Antibody binding to an HPr domain-containing protein

The target is an HPr domain-containing protein, or possibly one domain of it. Its binding site spans helices, neighbouring loops and a little of one strand, and the binder is an antibody Fv.

Target sequence: MVEREVQIKNKLGLHARPAAMVVKSVSRFKSEIRFIKDDLVVNGKSILSVMGLAAEKGSIIKIRVEGEDEDQALEELVGLFESKFGEE

Starting binder: VH: QVQLVQSGAEVKKPGSSVKVSCKASGYTSTVNLINWVRQAPGQGLEYLGIISIGYDETNYNEKFKGRVTITADKSTSTAYMELSSLRSEDTAVYYCARVESLPGLSRLIFPVWGQGTMVTVSS VL: DVVMTQSPLSLPVTLGQPASISCRSSQSLLDGSLPYYLYWFQQRPGQSPRRLIYQISNRASGVPDRFSGSGSGTDFTLKISRVEAEDVGVYYCMQQNVLSATFGQGTKLEIK

Computed backbone of the complex, before any changes:
């Protein structure tokens, strides 16, 4: 099990486009993926749950990954957040 | 512009089921979220559940879990709500509502409602 | 489960006067934090509900500026600065927590 905190850095936050990018990315991995914001723990493979986070710019999200491909999955996800989902 | 058109009114007997359709037309996102809400005569609004038509993913109000089934047909941009084991207290107007996730808000809102479908359950 | 409680349930108002509707949640709705959305809807007689306010205080497109929302924590308020005849209807607050949503009982606004 691996964890990493990331901050939402893009202007528009985790709206429909970034949420879809996240779900598409995590769906390629076998690991269980959860996002934690404050007291909420959501399934990272669920579009409804990821959008339900409604994470704005500046939000801190903990990414928790558990499974055989956990390191690769975490690295890819952190990359999406750090690259601001290809947005400003 | 987005429009939601629902199927017509239905009269059902207790113990049966009803399936209400909601067709979305106009511009929609790939996520395309549809909520279902009902309103009994003279009563307030009650949430039933949500579907992403594009992802065919659902979430239900726990009160209705086991009796409500929400499905979608992506090819026609249509959502369906089926309620089983009908009782007289299920008599209500059933609404679908398109949920938006607006850029910069990161939140869900109910921007467009269907016209409503009256379902009457009587013996 | 979050319970939303509105008061008053019936609100007769003289045309042109202000109106105020209260909504209280059974659990704190954290301002600016996931997952808490507080909305106000208007349902005119014989019509589907329409959005008025999202995220506590933001007016939806096409909503007159005489409507305003405020509040934090557990206490939220919808205000109409000058009631007009077209404002007759039922007003609902709603919260949404991660895809679970609940509505207040509604406040019927009528011209006395």
């Amino acid at each position: 099990m691996v964890e990493r905190e990331v901050q939402i850095k893009n202007k528009l936050g985790l709206h429909a486009r970034p949420a879809a990018m996240v779900v598409k990315s995590v769906s390629r991995f076998k690991s269980e993926i959860r996002f934690i914001k404050d007291d909420l723990v959501v399934n990272g493979k669920s579009i409804l749950s990821v959008m339900g986070l409604a994470a704005e710019k500046g939000s801190i999200i903990k990414i928790r990954v558990e499974g055989e491909d956990e390191d690769q999955a975490l690295e890819e996800l952190v990359g999406l957040f750090e690259s601001k989902f290809g947005e400003e | 512009q987005v429009q939601l058109v629902q199927s017509g009114a239905e009269v059902k007997k207790p113990g049966s089921s009803v399936k209400v359709s909601c067709k979305a037309s106009g511009y929609t996102s790939t996520v395309n979220l549809i909520n279902w809400v009902r309103q009994a005569p003279g009563q307030g609004l009650e949430y039933l559940g949500i579907i992403s038509i594009g992802y065919d993913e659902t979430n239900y109000n726990e009160k209705f879990k086991g009796r409500v089934t929400i499905t979608a047909d992506k090819s026609t941009s249509t959502a369906y709500m089926e309620l089983s084991s009908l009782r007289s207290e299920d008599t209500a107007v059933y609404y679908c509502a398109r949920v938006e996730s607006l850029p910069g808000l990161s939140r869900l809102i109910f921007p467009v409602w269907g016209q409503g479908t009256m379902v009457t359950v009587s013996s | 489960d979050v319970v939303m409680t509105q008061s008053p349930l019936s609100l007769p108002v003289t045309l042109g006067q202000p109106a105020s509707i209260s909504c209280r949640s059974s659990q704190s709705l954290l301002d600016g934090s996931l997952p808490y959305y507080l909305y106000w809807f208007q349902q005119r007689p014989g019509q589907s509900p329409r959005r008025l306010i999202y995220q506590i205080s933001n007016r939806a497109s096409g909503v007159p500026d005489r409507f305003s929302g405020s509040g934090s924590g557990t206490d939220f308020t919808l205000k109409i600065s000058r009631v007009e005849a077209e404002d007759v209807g039922v007003y609902y607050c709603m919260q949404q927590n991660v895809l679970s949503a609940t509505f207040g009982q509604g406040t019927k606004l009528e011209i006395k």

All structures and binding outcomes here are computed rather than measured, and may be mistaken. H: and L: mark the binder's heavy and light chains, while unprefixed residues belong to the target. Numbering is sequential along each chain. Each candidate is made from and compared with the running best, initially the starting binder.

1. What is the binding outcome of H:p.Ser106Asp/L:p.Leu99Phe? Result: Predicted binding is impaired. Beforehand, H:Ser106 in CDR-H3 rests against Ala54 and hydrogen-bonds to the Ala55 backbone, while L:Leu99 in CDR-L3 meets Leu48. The candidate cannot be placed reliably on the target, so its contacts are unknown and neither edit can be singled out.

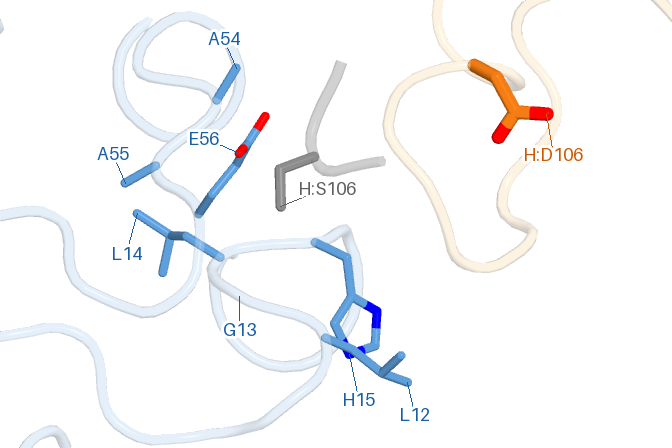
H:p.Ser106Asp is overlaid on the earlier pose near Ala54 and Ala55, with the old side chain gray, the new one orange and target residues blue. In every panel, a dashed line is a polar contact in that particular model; the discussion ignores those that don't recur across predictions.

2. How does H:p.Tyr55Lys/H:p.Leu105Asn affect the thermodynamic favourability of binding? Result: It is predicted to go down. H:Tyr55 in CDR-H2 lies against Val23 and Ile47, whereas H:Leu105 in CDR-H3 has no lasting contact. A charged lysine plausibly suits that nonpolar patch poorly, but the new pose is too uncertain to confirm this.

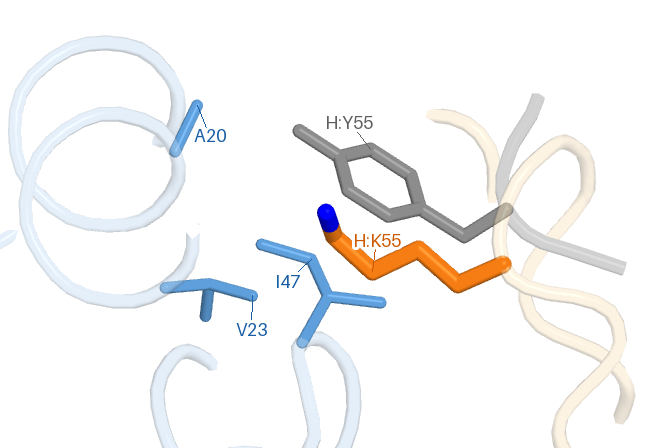
H:p.Tyr55Lys is overlaid on the earlier pose beside Ala20, Val23 and Ile47.

3. What impact does H:p.Ser101Leu have on binding strength? Result: Predicted strength increases. The CDR-H3 serine only grazes His15, Ala16 and Met51, but leucine settles against His15 and Met51, probably burying more nonpolar surface. Nearby, H:Pro103 gains contact with His15 and H:Gly104 forms a backbone-to-backbone hydrogen bond with Leu12, although H:Arg107 loses its salt bridge to Glu56. This becomes the running best.

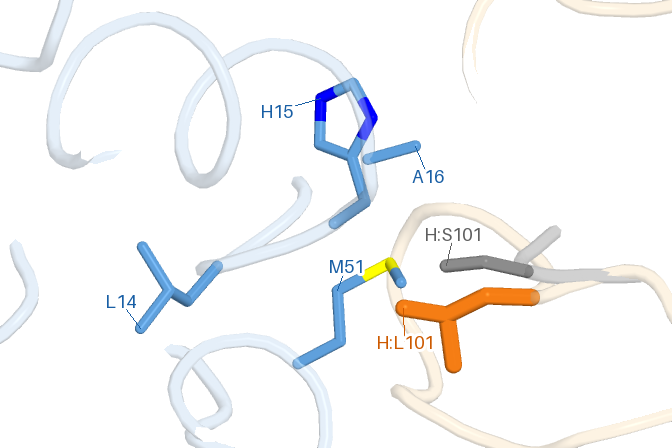
H:p.Ser101Leu is shown with Leu14, His15, Ala16 and Met51.

4. How does binding fare with H:p.Leu105Lys/H:p.Ser106Ile? Result: Modelled binding is impaired. Lysine loses the faint contact of H:Leu105 with Glu56. Isoleucine keeps the serine's contact with Ala54 and adds Leu14 and His15, while L:Pro35 also reaches Ala54. These added contacts do not explain the decline.

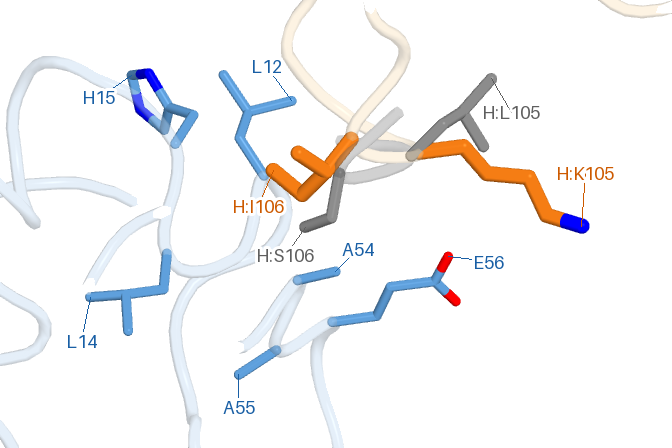
H:p.Leu105Lys/H:p.Ser106Ile is shown near Leu14, His15, Ala54 and Glu56.

5. What happens to the favourability of binding with H:p.Tyr55Phe/L:p.Pro35Lys? Result: It is predicted to go up. H:Tyr55 by now rests only on Ile47, whereas phenylalanine, lacking the hydroxyl, also reaches Ala20, Val23 and Lys24. In CDR-L1, a proline that skims Gly52 gives way to a lysine that meets Ala54 and forms a salt bridge with Glu56. Elsewhere, L:Ser33 gains Leu40 and H:Leu33 loses Met51. Better ring packing, charge pairing or both may be responsible, and both edits are carried forward.

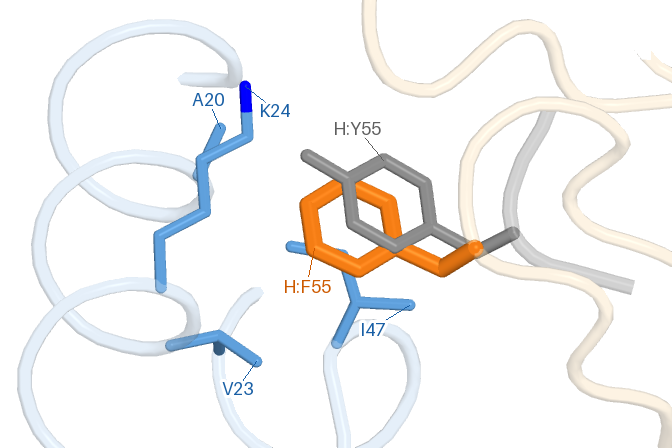
H:p.Tyr55Phe is shown with Ala20, Val23, Lys24 and Ile47.

6. How does L:p.Tyr37Trp affect binding strength? Result: Computed strength increases. The CDR-L1 tyrosine only brushes Ala54, and tryptophan makes no persistent target contact, so direct contacts do not account for the gain. The larger ring might support neighbouring binder loops. The edit joins the running best.

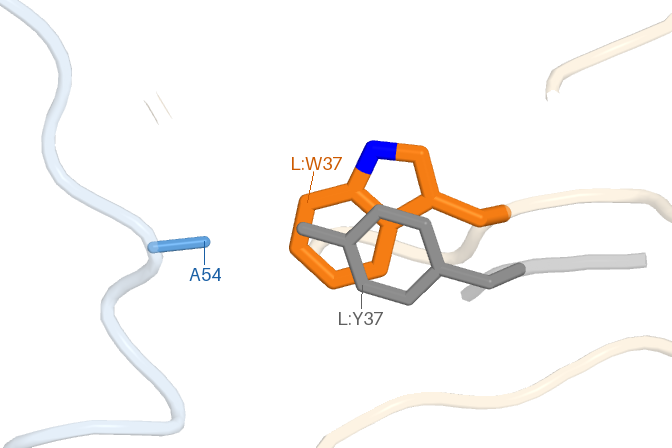
L:p.Tyr37Trp is shown near Ala54.

7. What is the binding outcome of H:p.Pro103Ser/L:p.Leu99Val? Result: Predicted binding is severely impaired. H:Pro103 in CDR-H3 nestles among Leu14, His15, Ala54, Ala55 and Glu56, and serine holds none of them. The shorter valine loses Leu48, although H:Ile50 gains contact there. Lost packing and a more flexible CDR-H3 are plausible causes, but the two edits' shares are unknown.

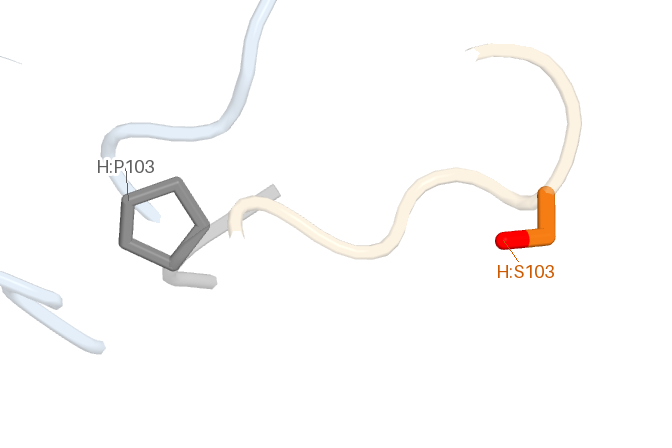
H:p.Pro103Ser is shown with the old binder overlaid on the new pose and no target residue near enough to draw.

8. How is the favourability of binding affected by H:p.Phe55Pro? Result: It is predicted to fall sharply. Proline gives up the aromatic ring's contacts with Ala20, Val23, Lys24 and Ile47. H:Pro103 also loses His15, and H:Gly104 its hydrogen bond to Leu12, suggesting that removing the ring or constraining the CDR-H2 backbone unsettles the wider interface.

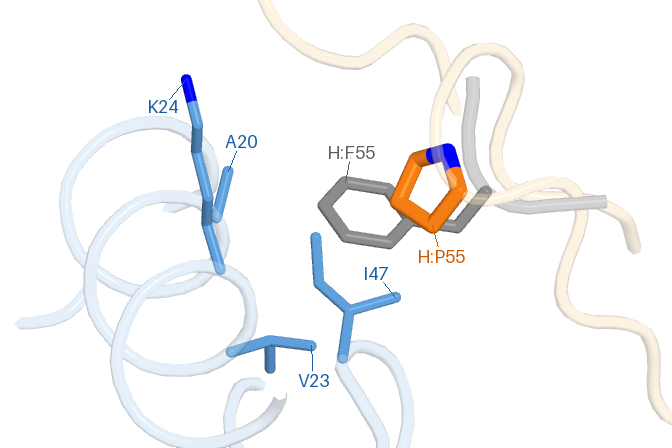
H:p.Phe55Pro is shown beside Ala20, Val23, Lys24 and Ile47.

9. What does H:p.Phe55Val/H:p.Pro103Gln do to binding strength? Result: Predicted strength decreases greatly. The edits remove both the aromatic ring on the helical patch and the proline between the target's loops. No dependable pose emerges, so lost packing is only an inferred cause.

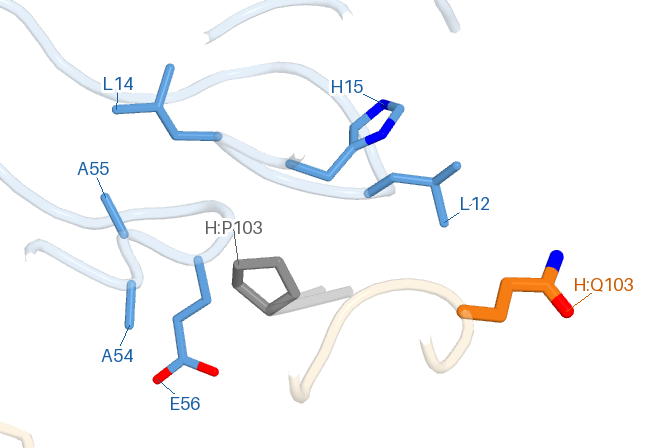
H:p.Pro103Gln is overlaid on the earlier pose near Leu14, His15, Ala54 and Glu56.

10. How does binding fare with H:p.Val31Trp? Result: Modelled binding is severely impaired. In CDR-H1, valine fits against Ala16, Ile47 and Met51. Tryptophan keeps Ala16 and reaches Ala20 but loses Ile47 and Met51, probably because it is too bulky for the same nonpolar niche.

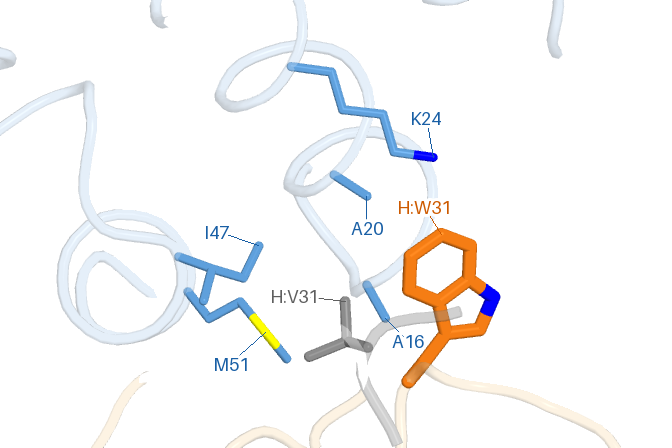
H:p.Val31Trp is shown with Ala16, Ala20, Ile47 and Met51.

11. How does L:p.Leu34Ala/L:p.Val98Met affect the favourability of binding? Result: It is predicted to go down. In CDR-L1, alanine loses the leucine's contact with Leu40. In CDR-L3, methionine retains the valine's contacts with Met51 and Gly52 but loses Leu48. Either loss of hydrophobic packing could matter.

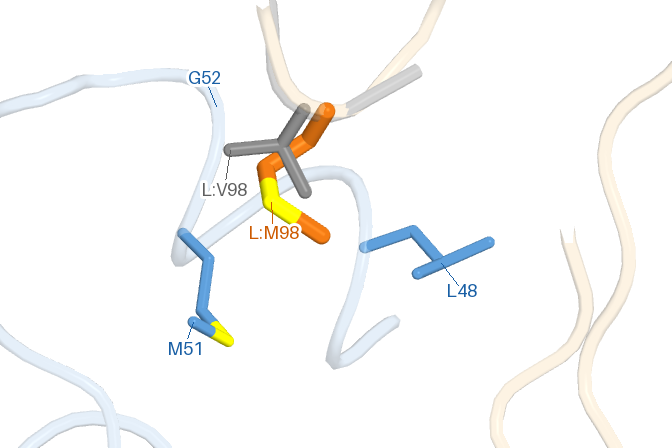
L:p.Val98Met is shown with Leu48, Met51 and Gly52.

12. What impact does H:p.Asp56Ser have on binding strength? Result: Computed strength decreases. Neither residue at this CDR-H2 position consistently touches the target, so contacts offer no explanation. Aspartate might help shape the loop between H:Phe55 and H:Glu57.

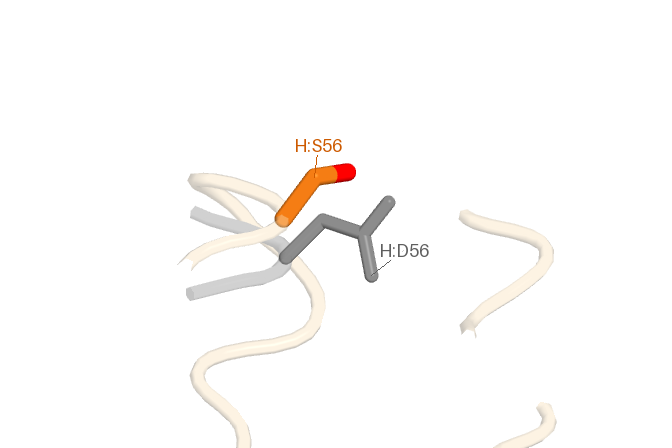
H:p.Asp56Ser is shown with no target residue near enough to draw.

13. What is the binding outcome of L:p.Lys35Pro? Result: Predicted binding is impaired. Restoring proline trades the salt bridge with Glu56 for a glancing contact with Gly52. This isolates one edit of candidate 5 and indicates that the lysine contributes in itself, probably through charge pairing.

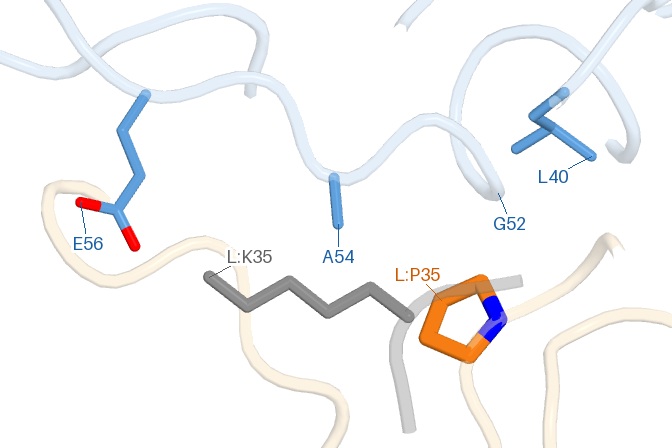
L:p.Lys35Pro is shown near Leu40, Gly52, Ala54 and Glu56.

14. What happens to the favourability of binding with H:p.Thr58Asn/L:p.Leu34Phe? Result: It is expected to go down. In CDR-H2, asparagine grazes Leu48 as threonine does, and in CDR-L1, phenylalanine rests on Leu40 as leucine does. With the same partners before and after, the cause remains unclear.

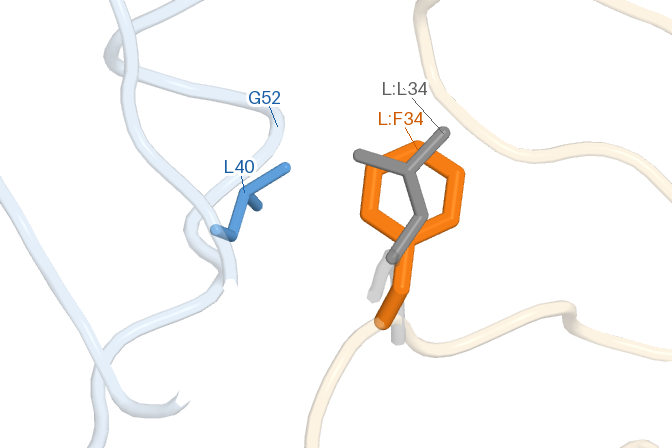
L:p.Leu34Phe is shown with Leu40 and Gly52.

15. How does H:p.Gly104Glu/H:p.Leu105Phe affect binding strength? Result: Predicted strength decreases. Glutamate loses the glycine's backbone hydrogen bond and merely brushes Leu12. Phenylalanine gives up the leucine's packing against Leu12 and only skims Glu56. Glycine may allow a CDR-H3 turn that glutamate disfavours, though this pair cannot establish that.

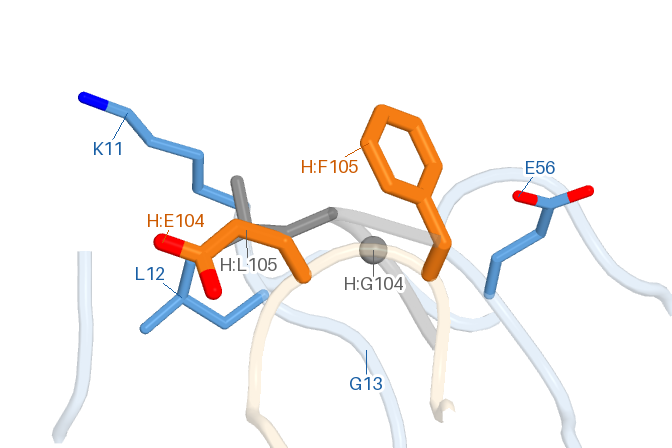
H:p.Gly104Glu/H:p.Leu105Phe is shown with Lys11, Leu12, Gly13 and Glu56.

16. How does binding fare with L:p.Ser33Tyr? Result: Modelled binding is impaired. The CDR-L1 serine lightly touches Asp39 and Leu40, while tyrosine lies against Asp38 and Leu40. The fuller contact does not explain the decline, though shielding an aspartate from water could carry a cost.

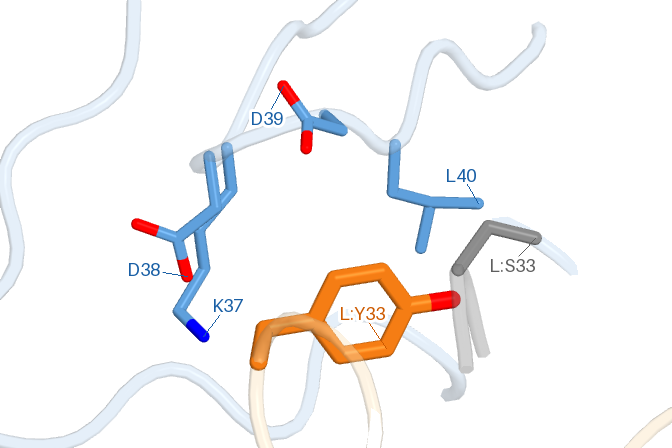
L:p.Ser33Tyr is shown near Asp38, Asp39 and Leu40, with the old binder overlaid on the new pose.

17. How is the favourability of binding affected by H:p.Asn32Arg/H:p.Phe55Tyr? Result: It is predicted to fall sharply. Neither asparagine nor arginine in CDR-H1 maintains a target contact. Tyrosine keeps Ala20, Val23 and Ile47 but loses Lys24. Its hydroxyl may fit poorly, or the bulky arginine may disturb its own loop, and the two effects cannot be separated.

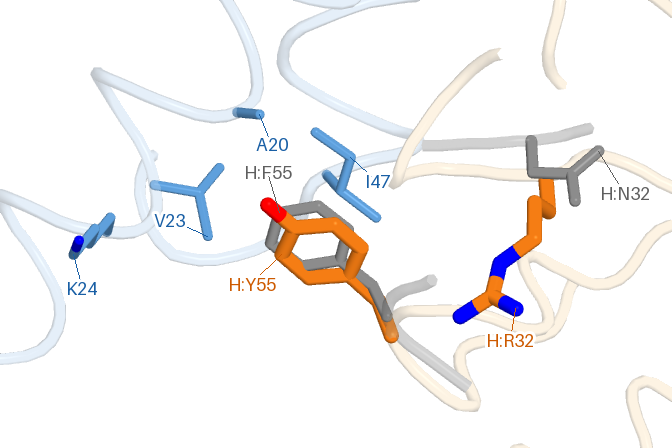
H:p.Asn32Arg/H:p.Phe55Tyr is shown with Ala20, Val23, Lys24 and Ile47.

18. What does H:p.Leu105Lys do to binding strength? Result: Predicted strength is essentially unaffected, and the running best stays. Lysine loses the leucine's contact with Leu12, which therefore seems dispensable. This points to H:p.Ser106Ile as the likelier liability in candidate 4, although the surrounding design differs.

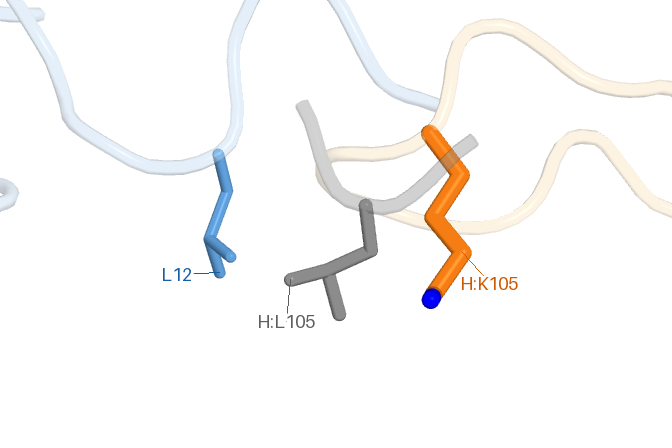
H:p.Leu105Lys is shown near Leu12.

The overall best is candidate 6, which carries H:p.Tyr55Phe/H:p.Ser101Leu/L:p.Pro35Lys/L:p.Tyr37Trp. Its predicted binding is far better than that of the starting binder, and its interface is modelled with confidence.

Final binder: VH: QVQLVQSGAEVKKPGSSVKVSCKASGYTSTVNLINWVRQAPGQGLEYLGIISIGFDETNYNEKFKGRVTITADKSTSTAYMELSSLRSEDTAVYYCARVELLPGLSRLIFPVWGQGTMVTVSS VL: DVVMTQSPLSLPVTLGQPASISCRSSQSLLDGSLKYWLYWFQQRPGQSPRRLIYQISNRASGVPDRFSGSGSGTDFTLKISRVEAEDVGVYYCMQQNVLSATFGQGTKLEIK

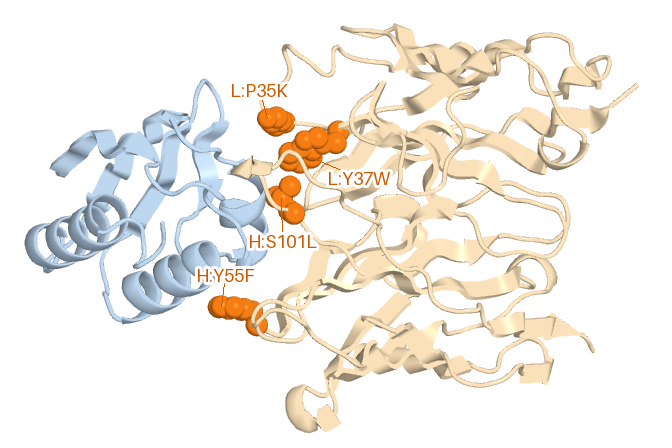
The whole final complex shows the target in pale blue and the binder in pale orange, with side chains that differ from the start as orange spheres.

Against the target's helices, the predictions favour nonpolar side chains of fitting size: aromatic H:Phe55 on Ala20, Val23, Lys24 and Ile47, compact H:Val31 among Ala16, Ile47 and Met51, and H:Leu101 on Met51. L:Val98 and L:Leu99 cover Leu48, and L:Leu34 covers Leu40 on the strand, though these are changed only in pairs. H:Glu57, never varied, hydrogen-bonds to Ser46 and the backbone of Ile47 and Leu48.

Against the target's loops, they favour keeping rigid H:Pro103, H:Gly104 with its backbone bond to Leu12, and positively charged L:Lys35 opposite Glu56. L:Trp37 and H:Asp56 are preferred without lasting target contact, while H:Leu105 tolerates lysine. The predictions argue against tryptophan in place of H:Val31, tyrosine in place of L:Ser33, removing the ring of H:Phe55 or H:Pro103, and assuming that more contact always makes a better binder.